Substitutions in an antibody Fv modelled against acyl carrier protein

The target is acyl carrier protein from Streptosporangiales: MTISLNDMVEIWREVLMVDDVGPRSDFFDLGGHSLTATRIVQRVEQACGVRLPVSAVHDHPTPEALTALLGTPRFTGR

Starting Fv, with heavy (HC) and light (LC) chains each numbered sequentially: VH: QVQLVQSGAEVKKPGSSVKVSCEASGVVSDDDDVSWVRQAPGQGLEWMGGILPIFDRTNYAQKFQGRVTITADGLTSTVYMELSRLRSEDTAVYFCARESYGDSVPPRGMEIWGQGTMVTVSA VL: DIQMTQSPSSLSASVGDRVTITCRASQSILRTLNWYQQKPGKAPSLLIFSASNLQSGVPSRFSGSGSGTDFTLTISSLQPEDFATYYCQQTFRRPYTFGQGTKVEIK

This is the structural model for those sequences.
Amino acid sequence: MTISLNDMVEIWREVLMVDDVGPRSDFFDLGGHSLTATRIVQRVEQACGVRLPVSAVHDHPTPEALTALLGTPRFTGR
Amino acid sequence: QVQLVQSGAEVKKPGSSVKVSCEASGVVSDDDDVSWVRQAPGQGLEWMGGILPIFDRTNYAQKFQGRVTITADGLTSTVYMELSRLRSEDTAVYFCARESYGDSVPPRGMEIWGQGTMVTVSA
Amino acid sequence: DIQMTQSPSSLSASVGDRVTITCRASQSILRTLNWYQQKPGKAPSLLIFSASNLQSGVPSRFSGSGSGTDFTLTISSLQPEDFATYYCQQTFRRPYTFGQGTKVEIK
């Protein structure tokens, strides 16, 4: 199962409790920290079954970048 | 083993306010969200709002915005819900519930519930 | 707000019957759906989280399935203690809405 960019943006809005989240909004600028990074990863695994390390949010700190990571062969099984 | 104990039943007049407490006994995580859910007699469950106590962040259903206030006291492990400008349709049982986040994947929803507090609003 | 619609609103069944309750979301909620059981005069208790995961202590006759908008709770062989009202709940986006409930009564 795949997760859309719009779904990722909604996960970020929900976890960070910020309404103004777009595809390129920066996790750290929105007030993200270790707890909210963990919650994002948990929601992503809930949604699509892919287990991400918490560091993935640090390394790909926008909804667009994190969604793109999920499309790579490492996570699609290809 | 965590238990949530709520304050006792209340009878209120229209226009007044009620404040319900929800105290955790046992070891709780400061990372848990606490939600308030009400149930009018013979009706379903209605989510009112919640708080993430570690950051003192609240979110309320639009229906209750401006009338509900949720607060937390980390020293006593107690969360409070205050509902103002009461009307007869606010007659309901009010539940608190905790979402446990810990290390569990996937997230578990409302795992632990208080016993409920009956609030009756009548002239 | 995301609307959750349960079907049926009530049903009568006998001990040993297979019971199926459905829950439909007004938009995709992915797998962010929980099921609760509530007995008269009691708080709800969690049965199923994230569509299909059985909460600790819940009998294996309970199962959940679905994703997106359509979800199902199944009780494979109804027991006397299963007569209760069942609620689905989405936690995809606040407010965390519940279905209207399904009352399961003894026939």
């Amino acid at each position: 199962m795949t997760i859309s960019l719009n779904d990722m943006v909604e996960i970020w809005r929900e976890v960070l409790m910020v309404d103004d989240v777009g595809p390129r909004s920066d996790f750290f600028d929105l007030g993200g920290h270790s707890l909210t990074a963990t919650r994002i990863v948990q929601r992503v695994e809930q949604a699509c079954g892919v287990r991400l390390p918490v560091s993935a949010v640090h390394d790909h700190p926008t909804p667009e970048a994190l969604t793109a990571l999920l499309g790579t062969p490492r996570f699609t099984g290809r | 083993q965590v238990q949530l104990v709520q304050s006792g039943a209340e009878v209120k007049k229209p226009g007044s306010s009620v404040k319900v407490s929800c105290e955790a006994s046992g070891v709780v995580s400061d990372d848990d969200d606490v939600s308030w859910v009400r149930q009018a007699p013979g009706q379903g469950l209605e989510w009112m709002g919640g708080i993430l106590p570690i950051f003192d962040r609240t979110n309320y259903a639009q229906k209750f915005q401006g009338r509900v206030t949720i607060t937390a006291d980390g020293l006593t492990s107690t969360v409070y819900m205050e509902l103002s400008r009461l009307r007869s349709e606010d007659t309901a049982v009010y539940f608190c519930a905790r979402e446990s986040y810990g290390d569990s994947v996937p997230p578990r929803g409302m795992e632990i519930w208080g016993q409920g507090t009956m609030v009756t609003v009548s002239a | 707000d995301i609307q959750m619609t349960q079907s049926p609103s009530s049903l009568s069944a006998s001990v040993g019957d297979r019971v199926t309750i459905t829950c439909r979301a007004s938009q995709s909620i992915l797998r962010t759906l929980n099921w609760y059981q509530q007995k008269p005069g009691k708080a709800p208790s969690l049965l199923i989280f994230s569509a299909s995961n059985l909460q600790s202590g819940v009998p294996s006759r309970f199962s959940g399935s679905g994703s997106g908008t359509d979800f199902t709770l199944t009780i494979s062989s109804l027991q006397p203690e299963d007569f209760a009202t069942y609620y689905c709940q989405q936690t995809f986006r606040r407010p965390y809405t519940f279905g209207q409930g399904t009352k399961v009564e003894i026939k």

All structures and outcomes are computed predictions, not measurements, and real binding may differ.

(1) For HC Tyr101→Phe with Pro106→Ser, both in CDR-H3, predicted binding moves downward from the starting design. Phe101 keeps tyrosine's contacts with target Arg39 and Gln42, but Ser106 only grazes Gln46, where the proline ring rested. HC Gly102 also loses its backbone hydrogen bond to Gln42. Removing proline may loosen the loop.

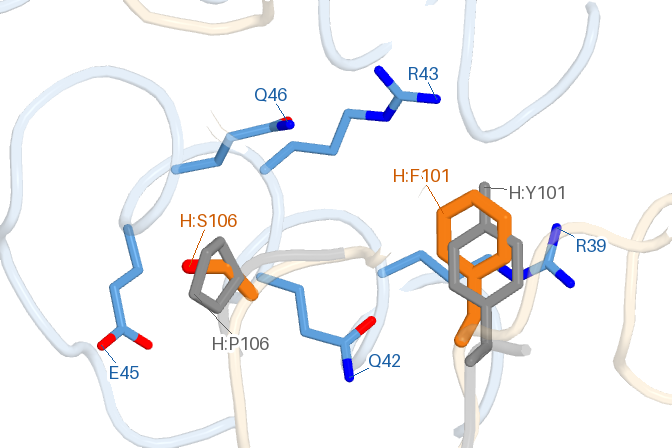
HC Tyr101→Phe and Pro106→Ser near target Arg39, Gln42 and Gln46, with old side chains gray, new ones orange and target residues blue. Only one of the repeated predictions is pictured each time, with dashes for its possible hydrogen bonds; the discussion ignores those that don't recur across predictions.

(2) Checked in silico, HC Asp33→Glu (CDR-H1) with Pro106→Thr and Pro107→Gly (CDR-H3) looks like a downgrade. Glu33 lies against target Met17, and the salt bridge to Arg39 passes to HC Asp32. Thr106 and Gly107 scarcely reach the Gln42/Gln46 surface the prolines covered, again suggesting that those rigid rings matter.

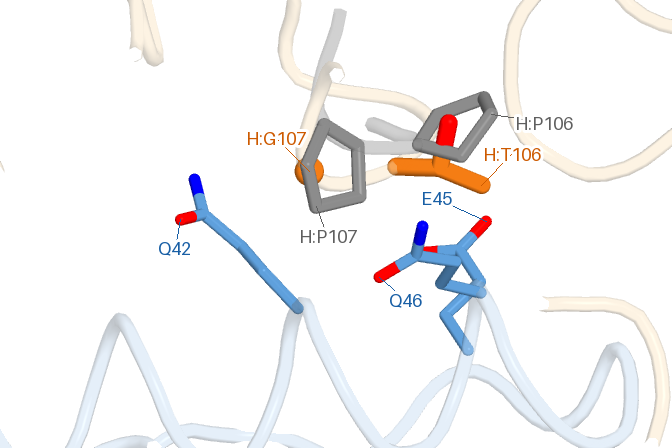
HC Pro106→Thr and Pro107→Gly near target Gln42, Glu45 and Gln46.

(3) With HC Tyr101→Phe, HC Val105→Pro and LC Thr91→Lys, predicted binding worsens. Phe101 again preserves its contacts, while Pro105 meets target Arg51 instead of Glu45. Lys91, in CDR-L3, retains the backbone hydrogen bond to target Arg43 but brings a positive charge beside it, a plausible penalty.

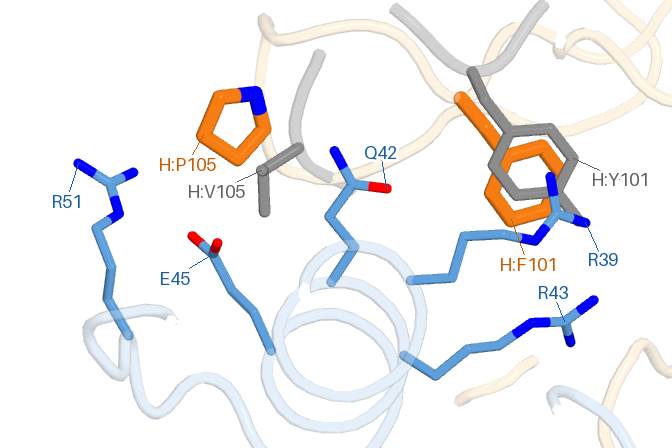
HC Tyr101→Phe and Val105→Pro near target Arg39, Glu45 and Arg51.

(4) For LC Arg94→Leu in CDR-L3, the predicted direction is steeply downward. Arginine holds target Glu14 through a salt bridge, hydrogen bonds and packing. Leucine's uncharged side chain cannot pair with a carboxylate, and the model finds no reliable binding arrangement, so Arg94 appears to be an anchor.

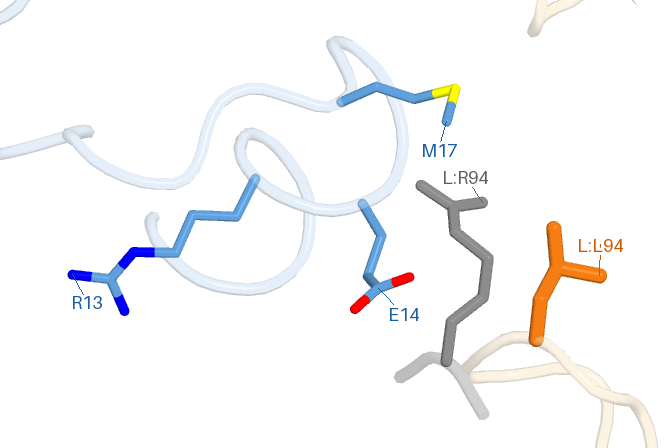
LC Arg94→Leu near target Arg13, Glu14 and Met17.

(5) Modelled alone, HC Val28→Thr in CDR-H1 looks like an upgrade and becomes the running best. Neither residue touches the target consistently. Elsewhere, HC Tyr101 and Ser104 lose backbone hydrogen bonds to target Gln42, and HC Val105 leaves Glu45. The contacts do not explain the gain.

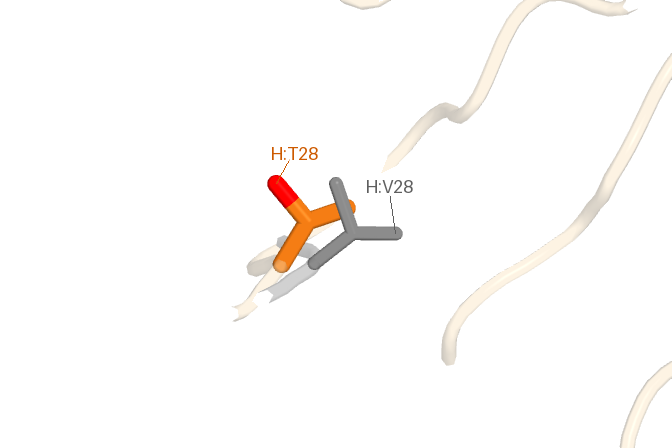
HC Val28→Thr, with no target residue close enough to draw.

(6) Combining HC Phe55→Thr, HC Ser104→Leu and LC Thr32→Val worsens predicted binding. In CDR-H2, Thr55 merely brushes target His33, whereas phenylalanine covered both His33 and Leu35. Leu104 cannot make serine's hydrogen bond to target Arg51, while Val32 keeps the contact with Gln46. Either loss could contribute.

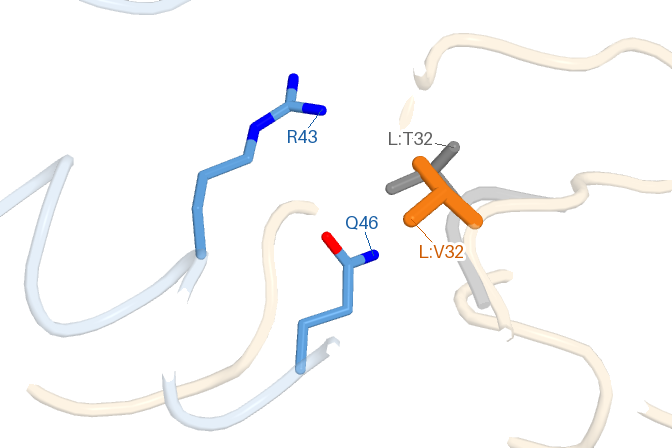
LC Thr32→Val near target Arg43 and Gln46.

(7) For HC Asp31→Ser with Phe55→Asp, predicted binding moves upward, and both are carried forward. Ser31, in CDR-H1, retains the contact with target Leu35 and the backbone hydrogen bond to Arg39. Asp55 exchanges aromatic packing for a hydrogen bond to His33, while HC Leu52 now meets Leu35. Histidine may suit a carboxylate partner, although neither substitution is tested alone.

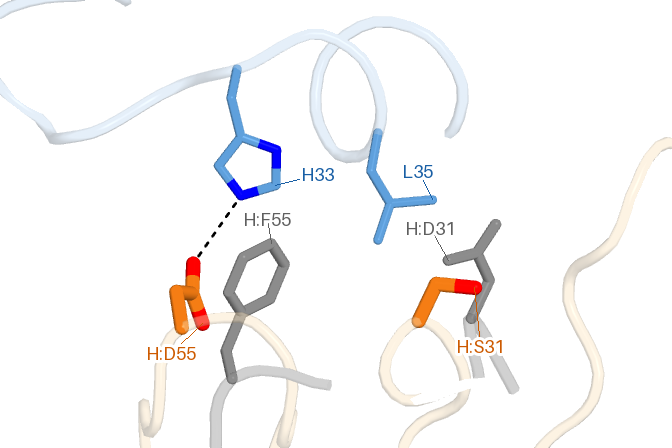
HC Asp31→Ser and Phe55→Asp near target His33 and Leu35.

(8) Checked computationally, LC Leu30→Ile in CDR-L1 looks like a downgrade. Both isomers contact target Asp7 and Ala47. LC Arg93 loses a salt bridge to target Asp19, but also an unfavorable proximity to Arg13, so the contacts offer no clear explanation.

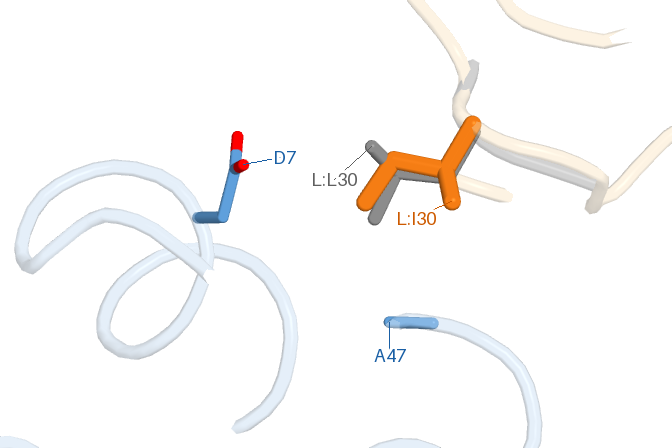
LC Leu30→Ile near target Asp7 and Ala47.

(9) With HC Asp32→Tyr, Tyr101→Ser and Pro107→Asp, predicted binding worsens greatly. Position 32 stays marginal to target Arg39. Serine is too short to replace Tyr101, which lay against Arg39 and hydrogen-bonded to Arg43, and Asp107 hardly reaches Gln42 or Gln46. HC Pro106 and LC Ser50 also lose interactions with Gln46, suggesting broad disruption along this target helix.

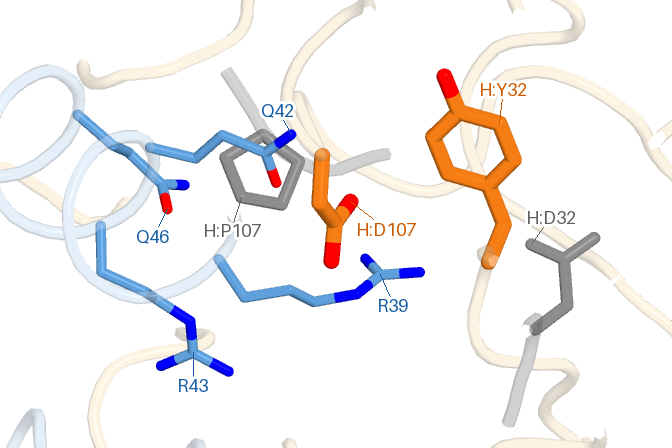
HC Asp32→Tyr and Pro107→Asp near target Arg39, Gln42 and Gln46.

(10) For HC Asp33→Met, predicted binding shows no clear movement, and the running best stands. A salt bridge to target Arg39 gives way to hydrophobic contact with Met17. The exchange appears roughly even, implying that position 33 need not be acidic.

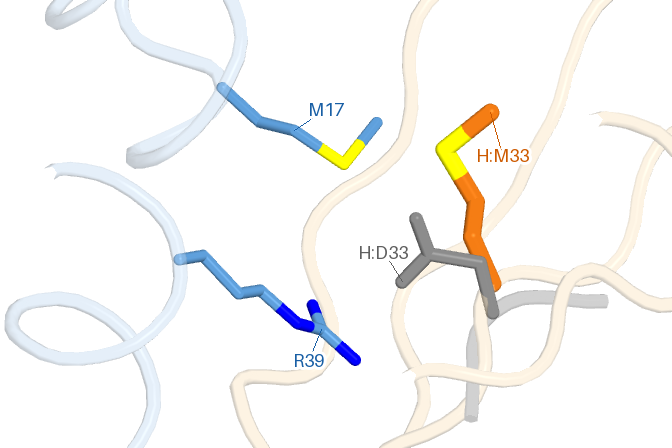
HC Asp33→Met near target Met17 and Arg39.

(11) In the model, HC Asp33→Val with Asn59→Asp and Val105→Pro looks like an upgrade, and all three enter the running best. Val33 contacts target Met17 while HC Asp32 takes over the Arg39 salt bridge, so both target residues have suitable partners. Pro105 keeps valine's current contacts with Gln42 and Glu45 and may stiffen CDR-H3. Asp59, in CDR-H2, sits near the like-charged target Asp19. Individual contributions remain unresolved.

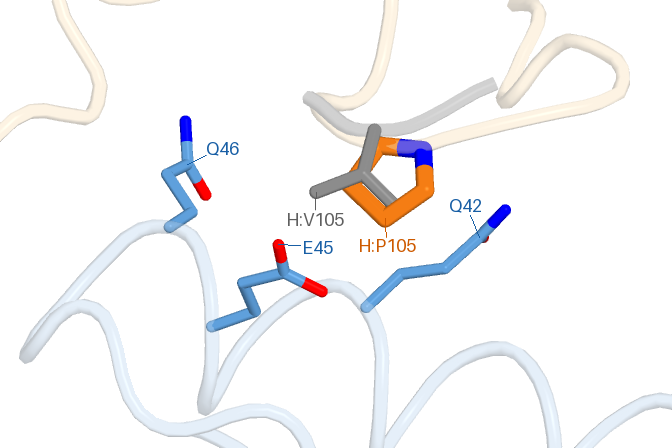
HC Val105→Pro near target Gln42, Glu45 and Gln46.

(12) With HC Gly50→Trp, HC Arg57→Ile and LC Leu30→Ile, predicted binding worsens sharply. Trp50 gains contact with target Met17, and Ile30 adds Ala47. Ile57, in CDR-H2, still touches Met17 but loses arginine's contact with Val18 and its hydrogen bonds to the backbone of target Leu16 and Leu30. The HC Asp32 salt bridge to Arg39 also disappears. Added hydrophobic contact seemingly cannot offset these losses.

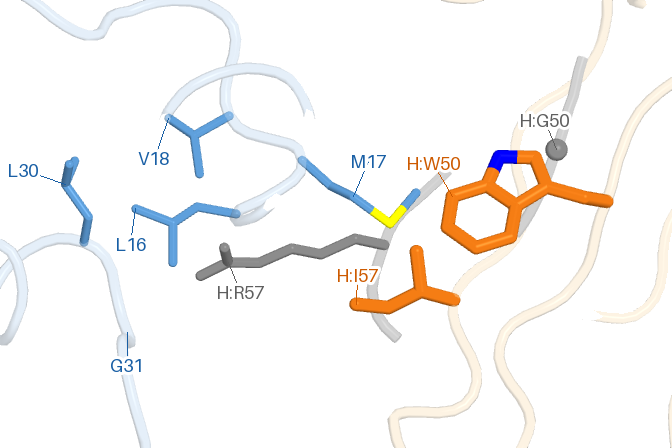
HC Gly50→Trp and Arg57→Ile near target Leu16, Met17, Val18 and Leu30.

(13) For HC Arg57→Phe with Asp103→Gln, the predicted direction is strongly downward. Position 103 remains peripheral to target Gln42. Phe57 keeps the Met17 contact, but its ring cannot hydrogen-bond to the target backbone. This loss, shared with variant 12, points to Arg57 as the likely cause.

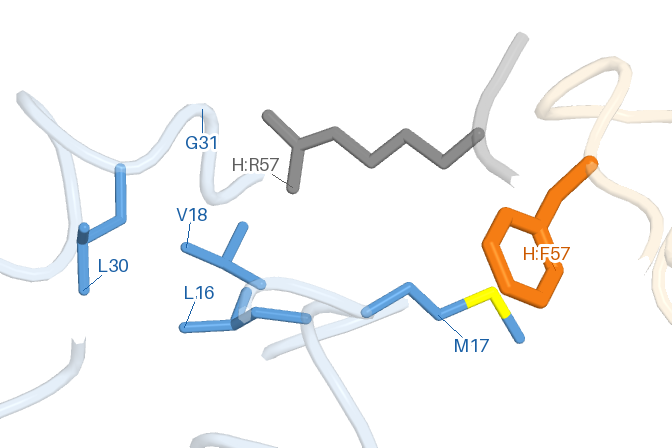
HC Arg57→Phe near target Leu16, Met17, Val18 and Leu30.

(14) Checked in silico, HC Ser104→Asp looks neutral and is not retained. Both residues only skim target Gln42, so the added charge probably has little to act on.

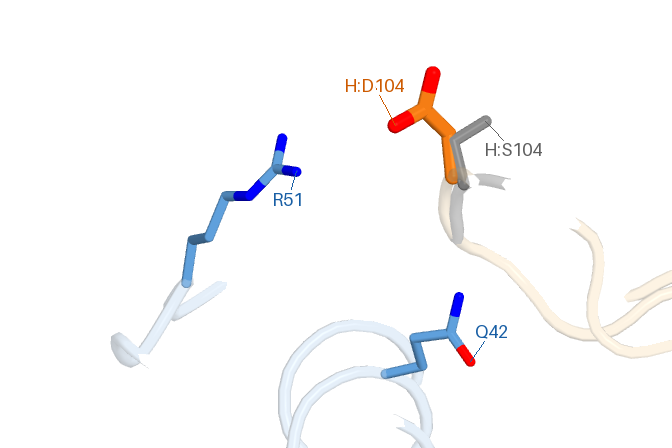
HC Ser104→Asp near target Gln42 and Arg51.

(15) With HC Tyr101→Lys and LC Arg94→Gly, predicted binding worsens markedly. Lys101 makes no stable contact, and its charge is poorly suited to target Arg39 and Arg43, against which tyrosine rested. Gly94 keeps a backbone hydrogen bond to target Glu14 but gives up the salt bridge and the packing against Glu14 and Met17. Both losses probably matter.

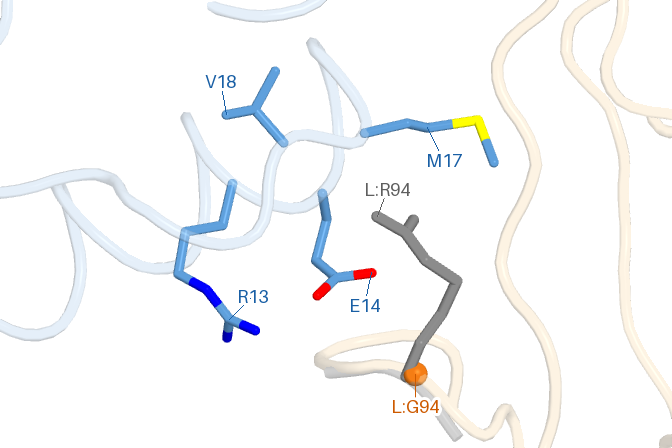
LC Arg94→Gly near target Arg13, Glu14 and Met17.

(16) For HC Asp59→Ile, predicted binding stays about level, and the running best is unchanged. Isoleucine removes the like-charge pairing with target Asp19 and contacts Met17. Why these apparently favorable changes bring no gain is unclear.

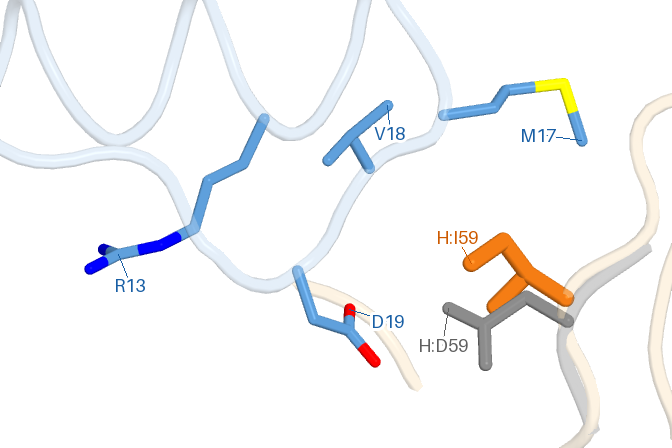
HC Asp59→Ile near target Met17 and Asp19.

The best design overall is variant 11, carrying HC Val28→Thr, Asp31→Ser, Asp33→Val, Phe55→Asp, Asn59→Asp and Val105→Pro. Its interface is confidently modelled, and it is predicted to bind far better than the starting design.

Final sequence: VH: QVQLVQSGAEVKKPGSSVKVSCEASGVTSDSDVVSWVRQAPGQGLEWMGGILPIDDRTDYAQKFQGRVTITADGLTSTVYMELSRLRSEDTAVYFCARESYGDSPPPRGMEIWGQGTMVTVSA VL: DIQMTQSPSSLSASVGDRVTITCRASQSILRTLNWYQQKPGKAPSLLIFSASNLQSGVPSRFSGSGSGTDFTLTISSLQPEDFATYYCQQTFRRPYTFGQGTKVEIK

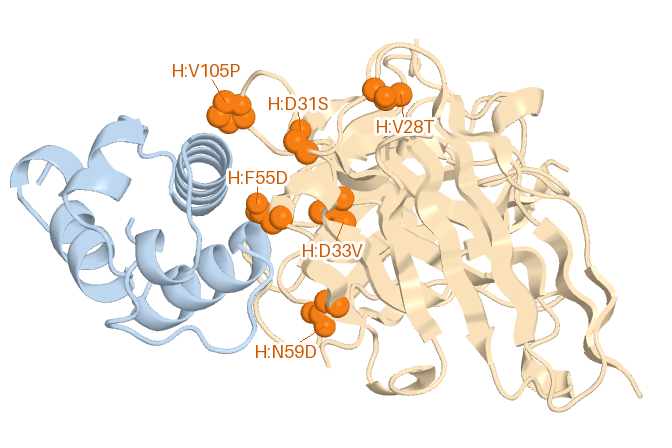
The final complex, with the target pale blue, the binder pale orange and side chains differing from the start as orange spheres.

The predictions favor arginine at LC 94, pairing with target Glu14, and at HC 57, hydrogen-bonding to the backbone of target Leu16 and Leu30. Along the target helix spanning Arg39 to Gln46, they favor tyrosine at HC 101 and prolines at HC 106 and 107. The best design also gives target Met17 a hydrophobic partner at HC 33, and Arg39 and His33 aspartate partners at HC 32 and 55, although most of this evidence comes from combined substitutions. Threonine at HC 28 and leucine at LC 30 are preferred for unclear reasons, while HC 59 and 104 tolerate some change. The predictions argue against replacing either arginine with a nonpolar residue, removing the two prolines, or placing lysine beside target Arg39 and Arg43.